# Mutating a Minibinder Against a Bacterial TIGR04076 Family Protein

The target, a bacterial TIGR04076 family protein or one domain of it: MSDVIAKVISQKGTCEAQHKAGDEFVIGDQTPPNLCSWAFYSIFPFAQVLQFGGSFPWEKDRNKTTVACPDPTNPVVFELRRTPSR

The starting 91-residue minibinder: SNSNAAAFIADHILPAYIIIKESGGNVSLEDIKKSLSMYAPMLGVSPDKYKNMTAKELREAVLEDLEAFAKKQGKPFDKEKVRKKVEKALQ

Here is the predicted structure of the unmutated complex.
């Protein structure tokens, strides 16, 4: 199982957790510190695909995907990227 | 909230396992059990329930646990659609 880096690549409106573009979070065996629980809930199934060596058919880069937080008034977009295996 | 736990597992967690398998990833039955055990309390199920199950036992138990939770919450549950997901995800 590989760690996945969740990077905020776009933020519009006011984020209650104060996430900003460029923020990074490690998704491994435990929830990362300071990541909004709503954001984590939304991205975790996609992160699991990457953690276990899967990929998404719409992605040219097999190591990544992009997931938007489902909050329509404060959309935060994450890039999820698989780290190299350890 | 927990009122949507059966839908969350059926619509996001089980499909994630299917995507892993279909896209050339590698997830073992034991990895799947660990993941499901994290979500088991959301269904009111002990995290230890699935630990020693075979794949066949796991498919049957998960399908039944999702249906029971949806029924308890008064939510619709398309058992045959979810069965197909369970069969693909938990081989």
């Amino acid at each position: 199982m590989s760690d996945v880096i969740a990077k905020v690549i776009s933020q519009k409106g006011t984020c209650e957790a104060q996430h900003k573009a460029g923020d990074e979070f490690v998704i491994g065996d435990q929830t990362p510190p300071n990541l909004c629980s709503w954001a984590f809930y939304s991205i975790f199934p996609f992160a699991q695909v990457l953690q276990f060596g899967g990929s998404f058919p719409w992605e040219k880069d097999r190591n990544k995907t992009t997931v938007a937080c489902p909050d329509p008034t404060n959309p935060v977009v994450f890039e999820l990227r698989r780290t190299p295996s350890r | 909230s927990n009122s949507n736990a059966a839908a969350f597992i059926a619509d996001h967690i089980l499909p994630a396992y299917i995507i892993i398998k279909e896209s050339g990833g590698n997830v073992s039955l034991e990895d799947i059990k660990k993941s499901l055990s994290m979500y088991a309390p959301m269904l009111g199920v002990s995290p230890d329930k699935y630990k020693n199950m075979t794949a066949k036992e796991l498919r049957e138990a998960v399908l039944e646990d999702l249906e029971a939770f949806a029924k308890k919450q008064g939510k619709p549950f398309d058992k045959e659609k979810v069965r197909k997901k369970v069969e693909k995800a938990l081989q």

The target site was largely helical and rich in nonpolar side chains, including Tyr41, Phe44, Pro45, Val49 and Phe52, with a loop running from Gly53 to Pro57. The binder met it with its first two helices and the loop between them. All structures and binding effects here were computed, not measured. Each round mutated the best design so far, called the template.

## Round 1: V27I

When V27I was introduced into the starting design, predicted binding improved. Binder Val27, in the loop, had packed on target Phe52, and isoleucine kept that contact, while binder Ser23 gained one with target Gly54. The extra methylene probably fitted the aromatic ring more snugly while preserving the branched shape. V27I entered the template.

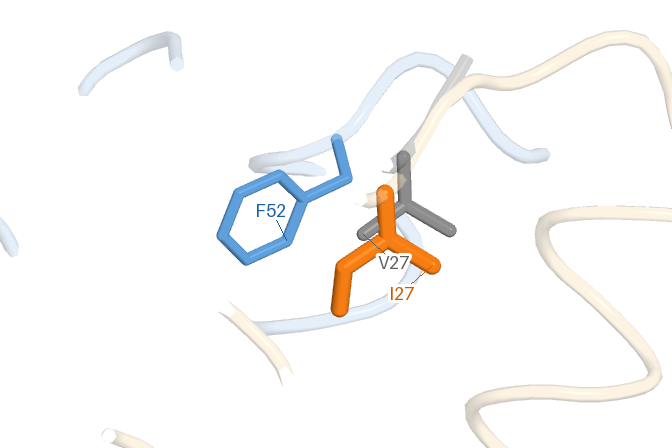
V27I beside target Phe52, with the old side chain gray, the new one orange and target residues blue. Each close-up shows one of several predicted models, with close polar atoms joined by dashes; the description keeps to bonds found in a majority of the models.

## Round 2: M38F

Relative to the template, M38F was predicted to bind far worse. Binder Met38 in helix 2 had rested against target Phe40 and Phe44, but the mutant could not be placed reliably. A flexible methionine can mold itself around aromatic rings, which a rigid phenylalanine perhaps could not. Met38 stayed.

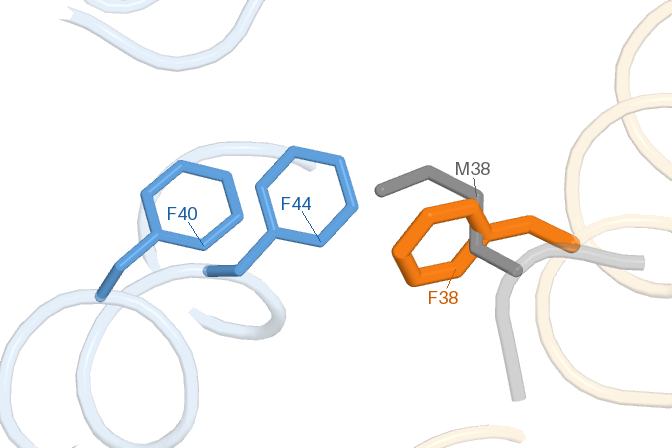
M38F with target Phe40 and Phe44.

## Round 3: I27L and M42S

The pair I27L and M42S gave much weaker computed binding than the template. Binder Ile27 had touched target Phe52, and Met42 in helix 2 had touched target Tyr41; no dependable complex remained. Either the shifted branch of leucine or the lost nonpolar reach of methionine could have been responsible. Both mutations were discarded.

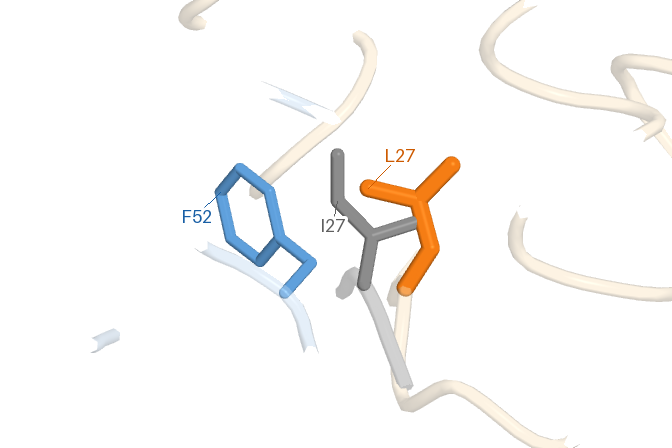
I27L with target Phe52.

## Round 4: F8M and N26D

In terms of predicted binding, F8M with N26D was a step backward. In helix 1, binder Met8 still packed on target Tyr41 and Pro45, and loop residue Asp26 kept the backbone-to-backbone hydrogen bond to target Phe52. Binder Ser23 lost its contact with target Gly54. The missing ring or the added charge may have mattered, but these modest contact changes did not settle which. The template was unchanged.

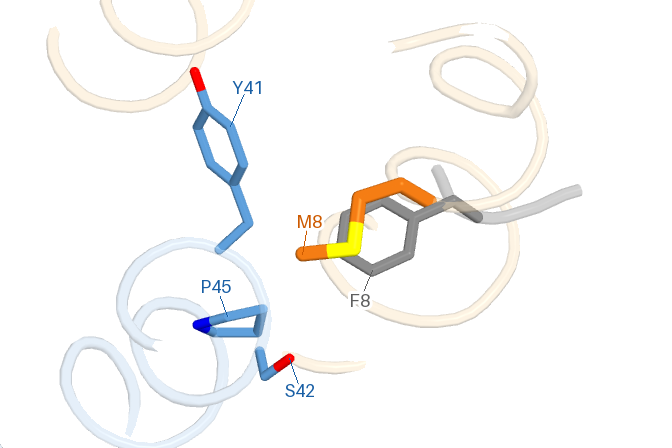
F8M with target Tyr41, Ser42 and Pro45.

## Round 5: I20E and S35Q

When I20E and S35Q were introduced, predicted binding declined sharply, and the binder's position became uncertain. Its Ile20 in helix 1 had lain against target Val49 and Phe52, an unfavorable setting for a carboxylate. Its Ser35 in helix 2 had hydrogen-bonded to target Gln48, a partner that the longer glutamine might overshoot. Neither mutation was kept.

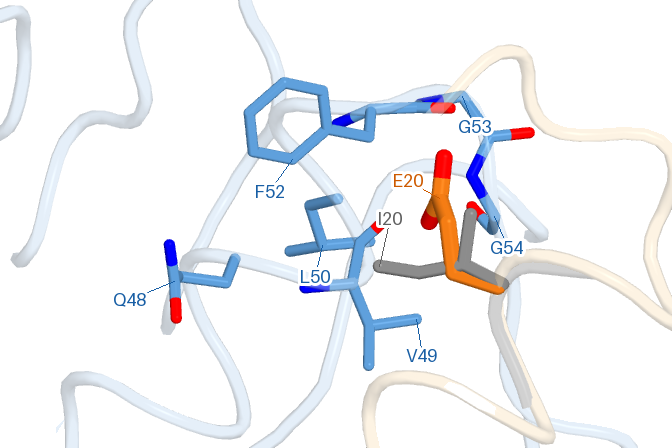
I20E overlaid on the template's pose, near target Gln48, Val49 and Phe52.

## Round 6: H12Q and I19L

Relative to the template, H12Q with I19L was expected to bind better. In helix 1, binder His12 had packed on target Pro45, whereas glutamine only grazed Pro45 and Phe46. Binder Leu19 retained isoleucine's contact with target Val49 and also reached Phe56. That wider nonpolar contact was a plausible source of the gain, although neither mutation was tested alone. Both were carried forward.

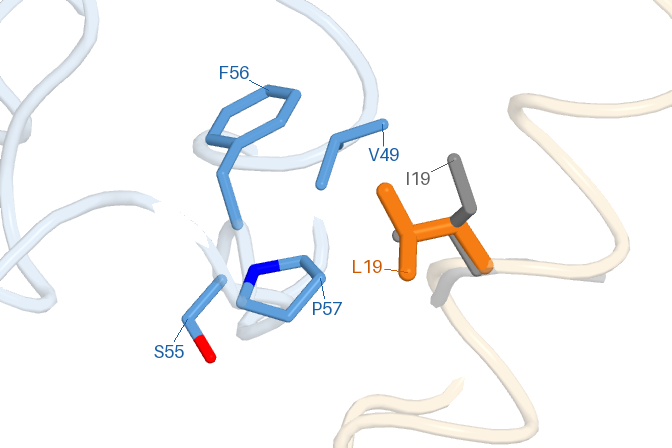
I19L with target Val49, Ser55, Phe56 and Pro57.

## Round 7: D31F and S35L

Compared with the template, D31F with S35L was far weaker in prediction and yielded no credible binding arrangement. In helix 2, binder Asp31 had packed on target Phe52, and Ser35 had hydrogen-bonded to target Gln48. Leucine could not supply that bond, and both larger side chains may have crowded the interface. The pair was dropped.

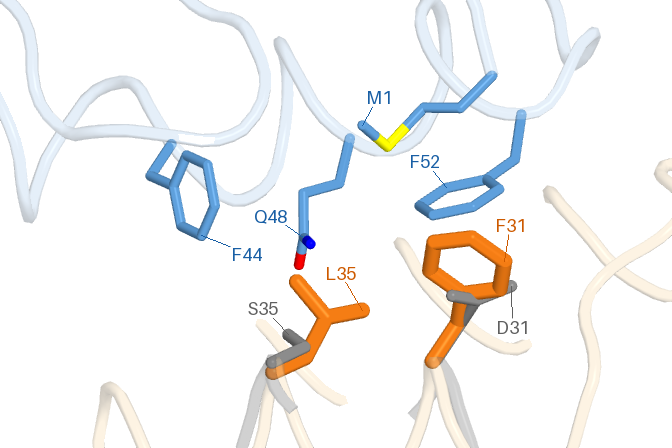
D31F and S35L overlaid on the template's pose, near target Phe44, Gln48 and Phe52.

## Round 8: A5Y

For predicted binding, A5Y was a setback. Neither alanine nor tyrosine at this helix 1 position touched the target consistently. Elsewhere, binder Met42 gained contact with target Tyr41 while Met38 lost target Phe40, an exchange that did not clearly explain the decline. Ala5 was retained.

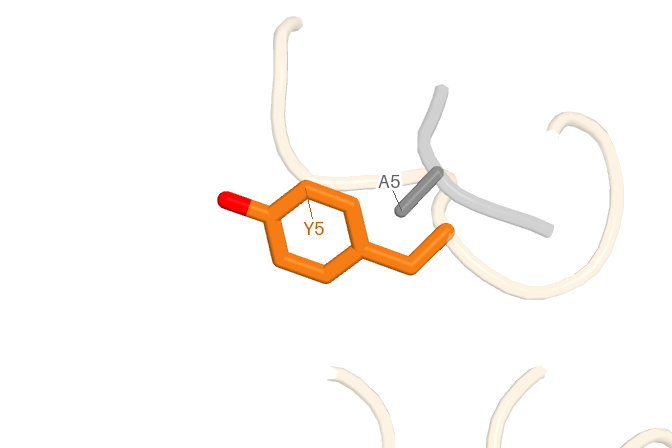
A5Y, with no target residue near enough to draw.

## Round 9: A16E

When A16E was introduced, computed binding fell steeply. Binder Ala16 in helix 1 had packed on target Pro45, and the mutant had no well-defined position on the target. Glutamate probably forced both bulk and charge into a tight nonpolar space. The template kept alanine.

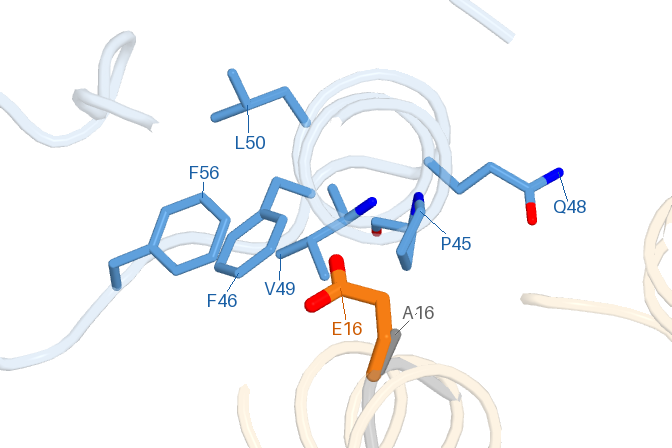
A16E overlaid on the template's pose, near target Pro45, Phe46 and Val49.

## Round 10: I20M and G24T

Relative to the template, I20M with G24T was predicted to bind much worse, with no trustworthy pose. Binder Ile20 had packed on target Val49 and Phe52, while Gly24 in the loop had brushed target Gly53. Methionine preserved nonpolar character but changed the shape, and threonine may have resisted a turn that glycine allowed. Their effects could not be separated, and both were rejected.

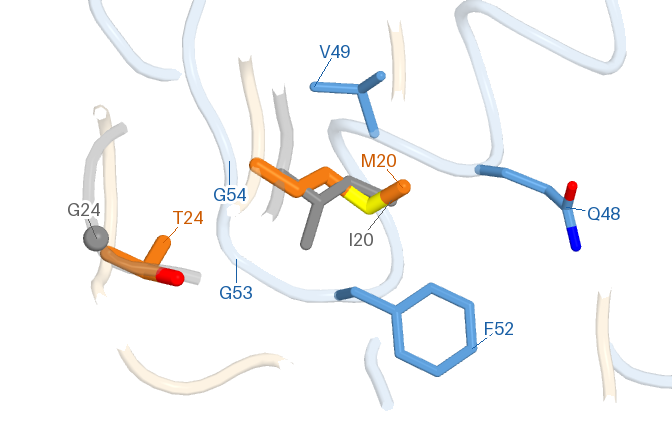
I20M and G24T with target Val49, Phe52 and Gly53.

## Round 11: N2D

Set against the template, N2D was about equivalent in predicted binding. Near the binder's N-terminus, neither asparagine nor aspartate made a persistent target contact in this comparison, so the charge presumably had little to act on. Asn2 remained.

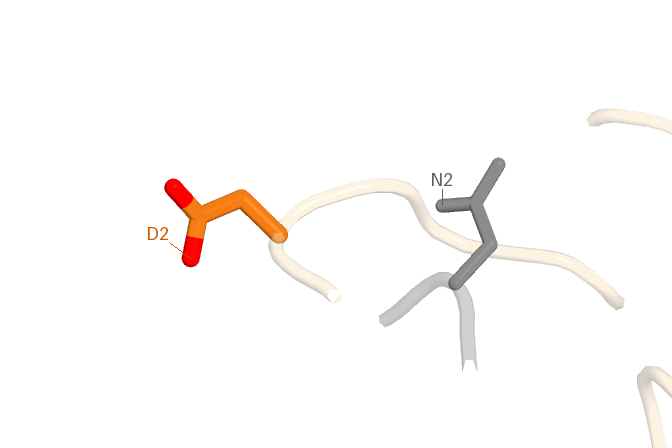
N2D with the earlier binder overlaid on the new pose and no target residue close enough to show.

## Round 12: D11A and I27D

In terms of expected binding, D11A with I27D was a large step backward, leaving the complex poorly defined. Binder Asp11 in helix 1 had lacked a stable target contact, whereas Ile27 had packed on target Phe52. A charge beside that ring was the likelier cause, though this was not isolated. Neither mutation was adopted.

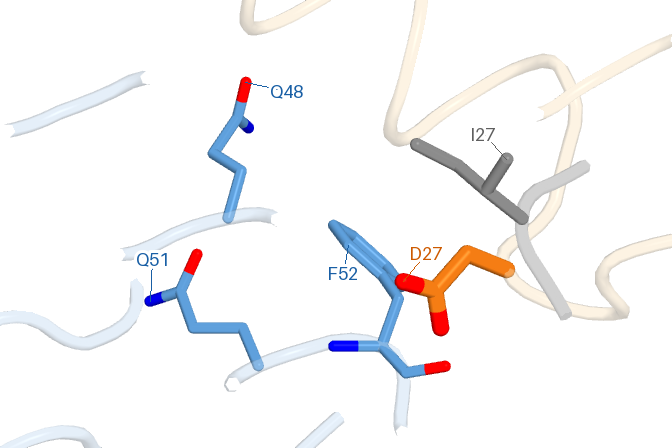
I27D overlaid on the template's pose, near target Gln48, Gln51 and Phe52.

## Round 13: Y17F and I27W

When Y17F and I27W were introduced, predicted binding dropped greatly. Binder Phe17 in helix 1 skimmed target Gln48 as tyrosine had, and Trp27 still packed on target Phe52. Binder Phe8 and Met42 gained contacts with target Tyr41, but Ser23 lost a backbone hydrogen bond to target Arg62, and Met38 lost target Phe40. The bulky indole may have shifted the binder's seating. The template stood.

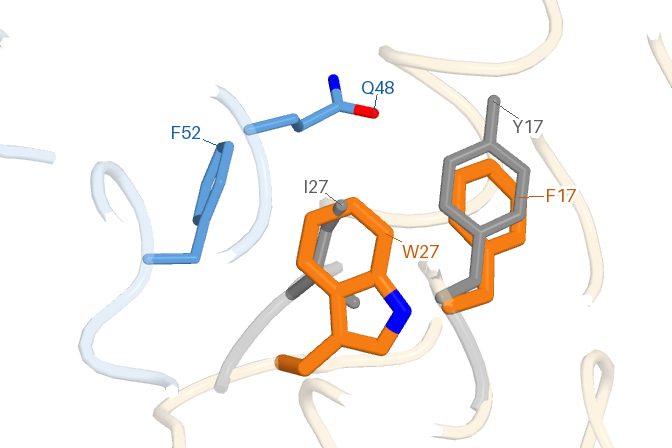
I27W and Y17F with target Gln48 and Phe52.

## Round 14: I13H and Y17M

Relative to the template, I13H with Y17M was computed to bind better. In helix 1, binder His13 packed on target Pro45 as isoleucine had, and Met17 remained at the fringe of target Gln48. The gains lay elsewhere: binder Phe8 contacted target Ser42 and Pro45, and Met42 contacted target Tyr41. Together the mutations may have let the helices settle more favorably. Both joined the template.

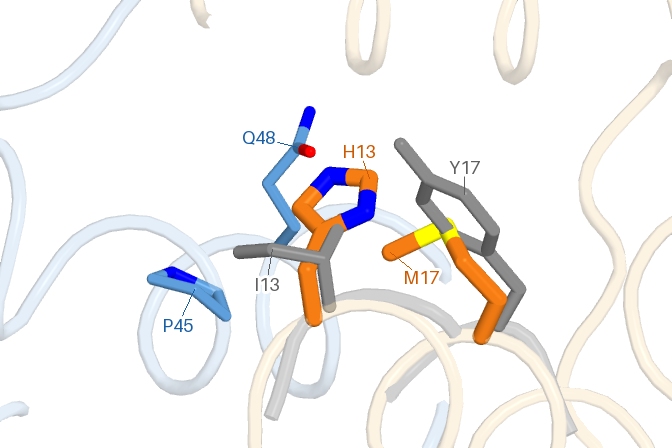
I13H and Y17M with target Pro45 and Gln48.

## Round 15: N26K and Y39M

Compared with the template, N26K with Y39M was predicted to be much weaker. Binder Tyr39 in helix 2 had hydrogen-bonded to the backbone of target Tyr41 and packed on Tyr41, Phe44 and Pro45. Methionine, lacking both ring and hydroxyl, kept only Phe44. Binder Lys26 also lost the backbone bond to target Phe52 and scarcely touched it. The interface had apparently loosened in both regions, and the pair was discarded.

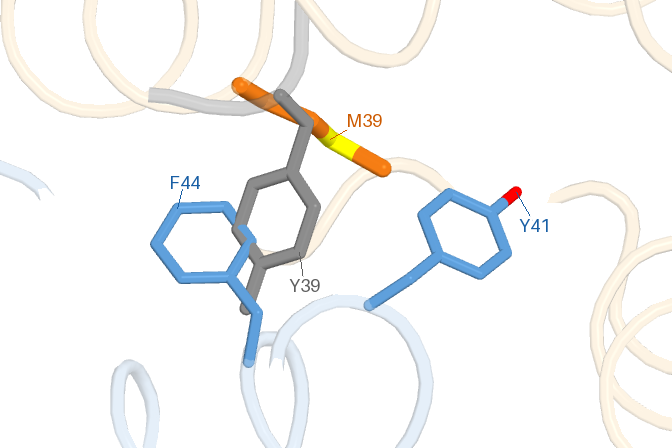
Y39M with target Tyr41 and Phe44, the earlier binder overlaid on the new pose.

## Round 16: A7L and A16G

In predicted binding, A7L with A16G lost ground. Binder position 7 in helix 1 stayed clear of the target. Gly16 gave up alanine's packing on target Pro45 and only brushed Val49, although binder Ile27 gained target Gln48. Removing the methyl may have left a gap and made the helix more flexible. Both alanines stayed.

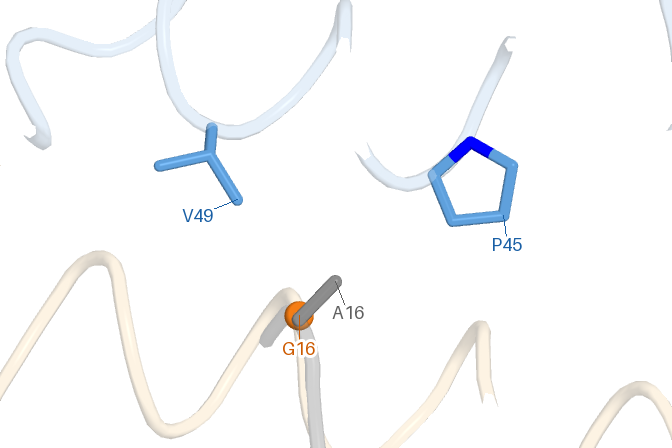
A16G with target Pro45 and Val49.

## Round 17: S23L and G25H

When S23L and G25H were introduced, expected binding declined severely, and no convincing complex formed in the model. Binder Ser23 in helix 1 had packed on target Gly54 and Ser55 and hydrogen-bonded to the Ser55 backbone. Binder Gly25 in the loop had lightly touched target Phe52, Gly53 and Gly54. This close approach probably left little room for larger side chains. Neither mutation was kept.

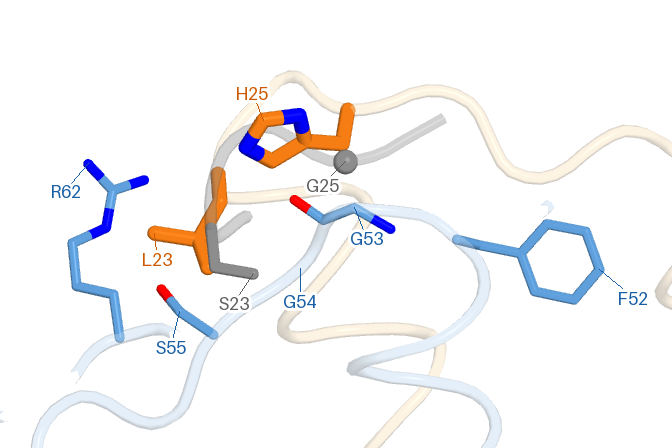
S23L and G25H overlaid on the template's pose, near target Phe52, Gly53, Gly54 and Ser55.

## Round 18: S23K

Relative to the template, S23K was predicted to bind far worse, and its placement was unreliable. Changing binder Ser23 alone was thus enough to disrupt the modeled interface. Lysine can donate hydrogen bonds, but it was probably too long to replace a small hydroxyl tucked against the backbone of target Ser55. Serine stayed.

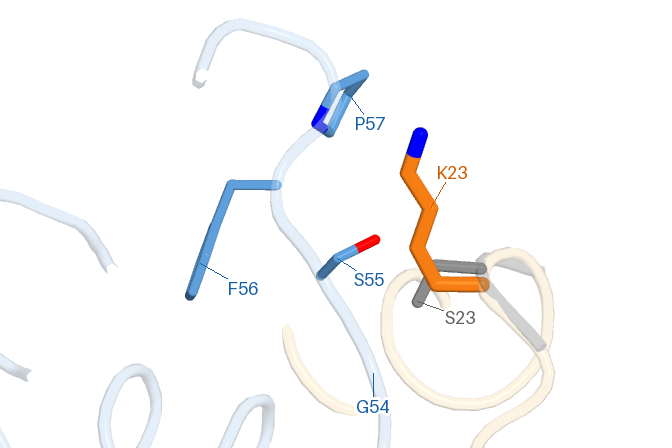
S23K overlaid on the template's pose, near target Gly54, Ser55 and Phe56.

## Round 19: A5Y and N26K

Against the template, A5Y with N26K was weaker in prediction. Binder Tyr5 now reached target Trp38, and Lys26 preserved the backbone bond to target Phe52, so the contacts did not explain the loss. Lysine's compatibility with that bond suggested that Y39M had contributed to the larger decline in round 15. Neither mutation was adopted.

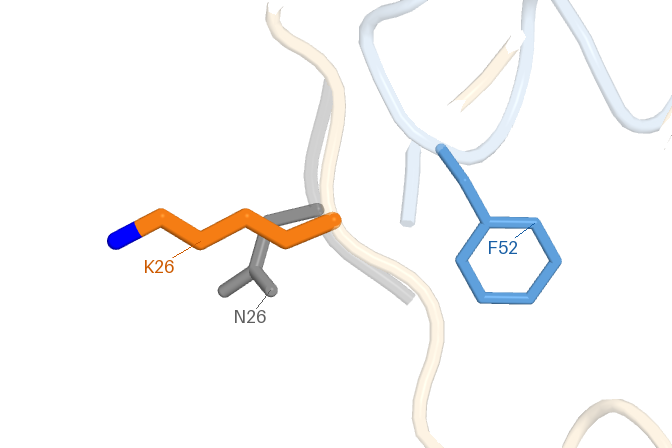
N26K with target Phe52.

## The resulting design

The best design came from round 14 and carried H12Q, I13H, Y17M, I19L and V27I. It was predicted to bind far better than the starting design, with a confidently modeled interface.

Its sequence: SNSNAAAFIADQHLPAMILIKESGGNISLEDIKKSLSMYAPMLGVSPDKYKNMTAKELREAVLEDLEAFAKKQGKPFDKEKVRKKVEKALQ

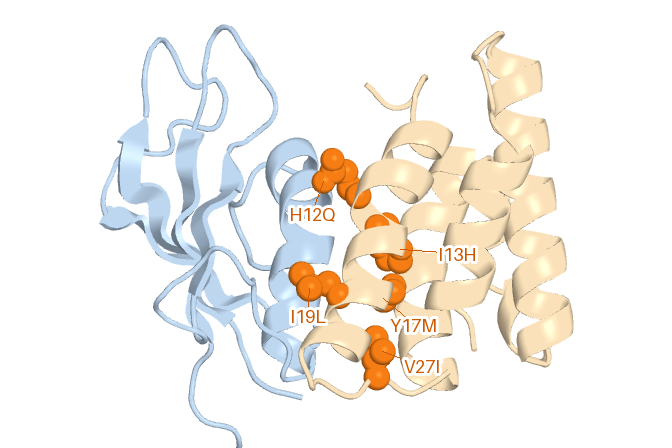
The whole final complex, with the target pale blue, the binder pale orange and the side chains that differ from the start as orange spheres.

## What the target wants from a binder

The predictions favored closely fitted nonpolar packing. Binder Phe8, His13 and the small Ala16 gathered around target Pro45. Leu19 bridged target Val49 and Phe56, while Ile20 and Ile27 met target Phe52 with branched aliphatic side chains, alongside Asp31. On helix 2, flexible Met38 suited target Phe40 and Phe44, and Met42 covered target Tyr41.

They also favored keeping the hydrogen bonds: binder Ser23 to the backbone of target Ser55, Ser35 to target Gln48, Tyr39 to the backbone of target Tyr41, and the backbone of Asn26 to that of target Phe52. The two serines offered short polar side chains, while tyrosine combined a hydroxyl with broad ring packing.

Single mutations argued against glutamate at binder position 16, lysine at 23, phenylalanine at 38 and tyrosine at 5. Paired mutations, with less certain attribution, argued against charge at 20 or 27, added bulk at 27, 31 or 35, and replacing Tyr39 or the loop glycines 24 and 25. Overall, the predictions favored modest adjustments of shape that left these close contacts intact.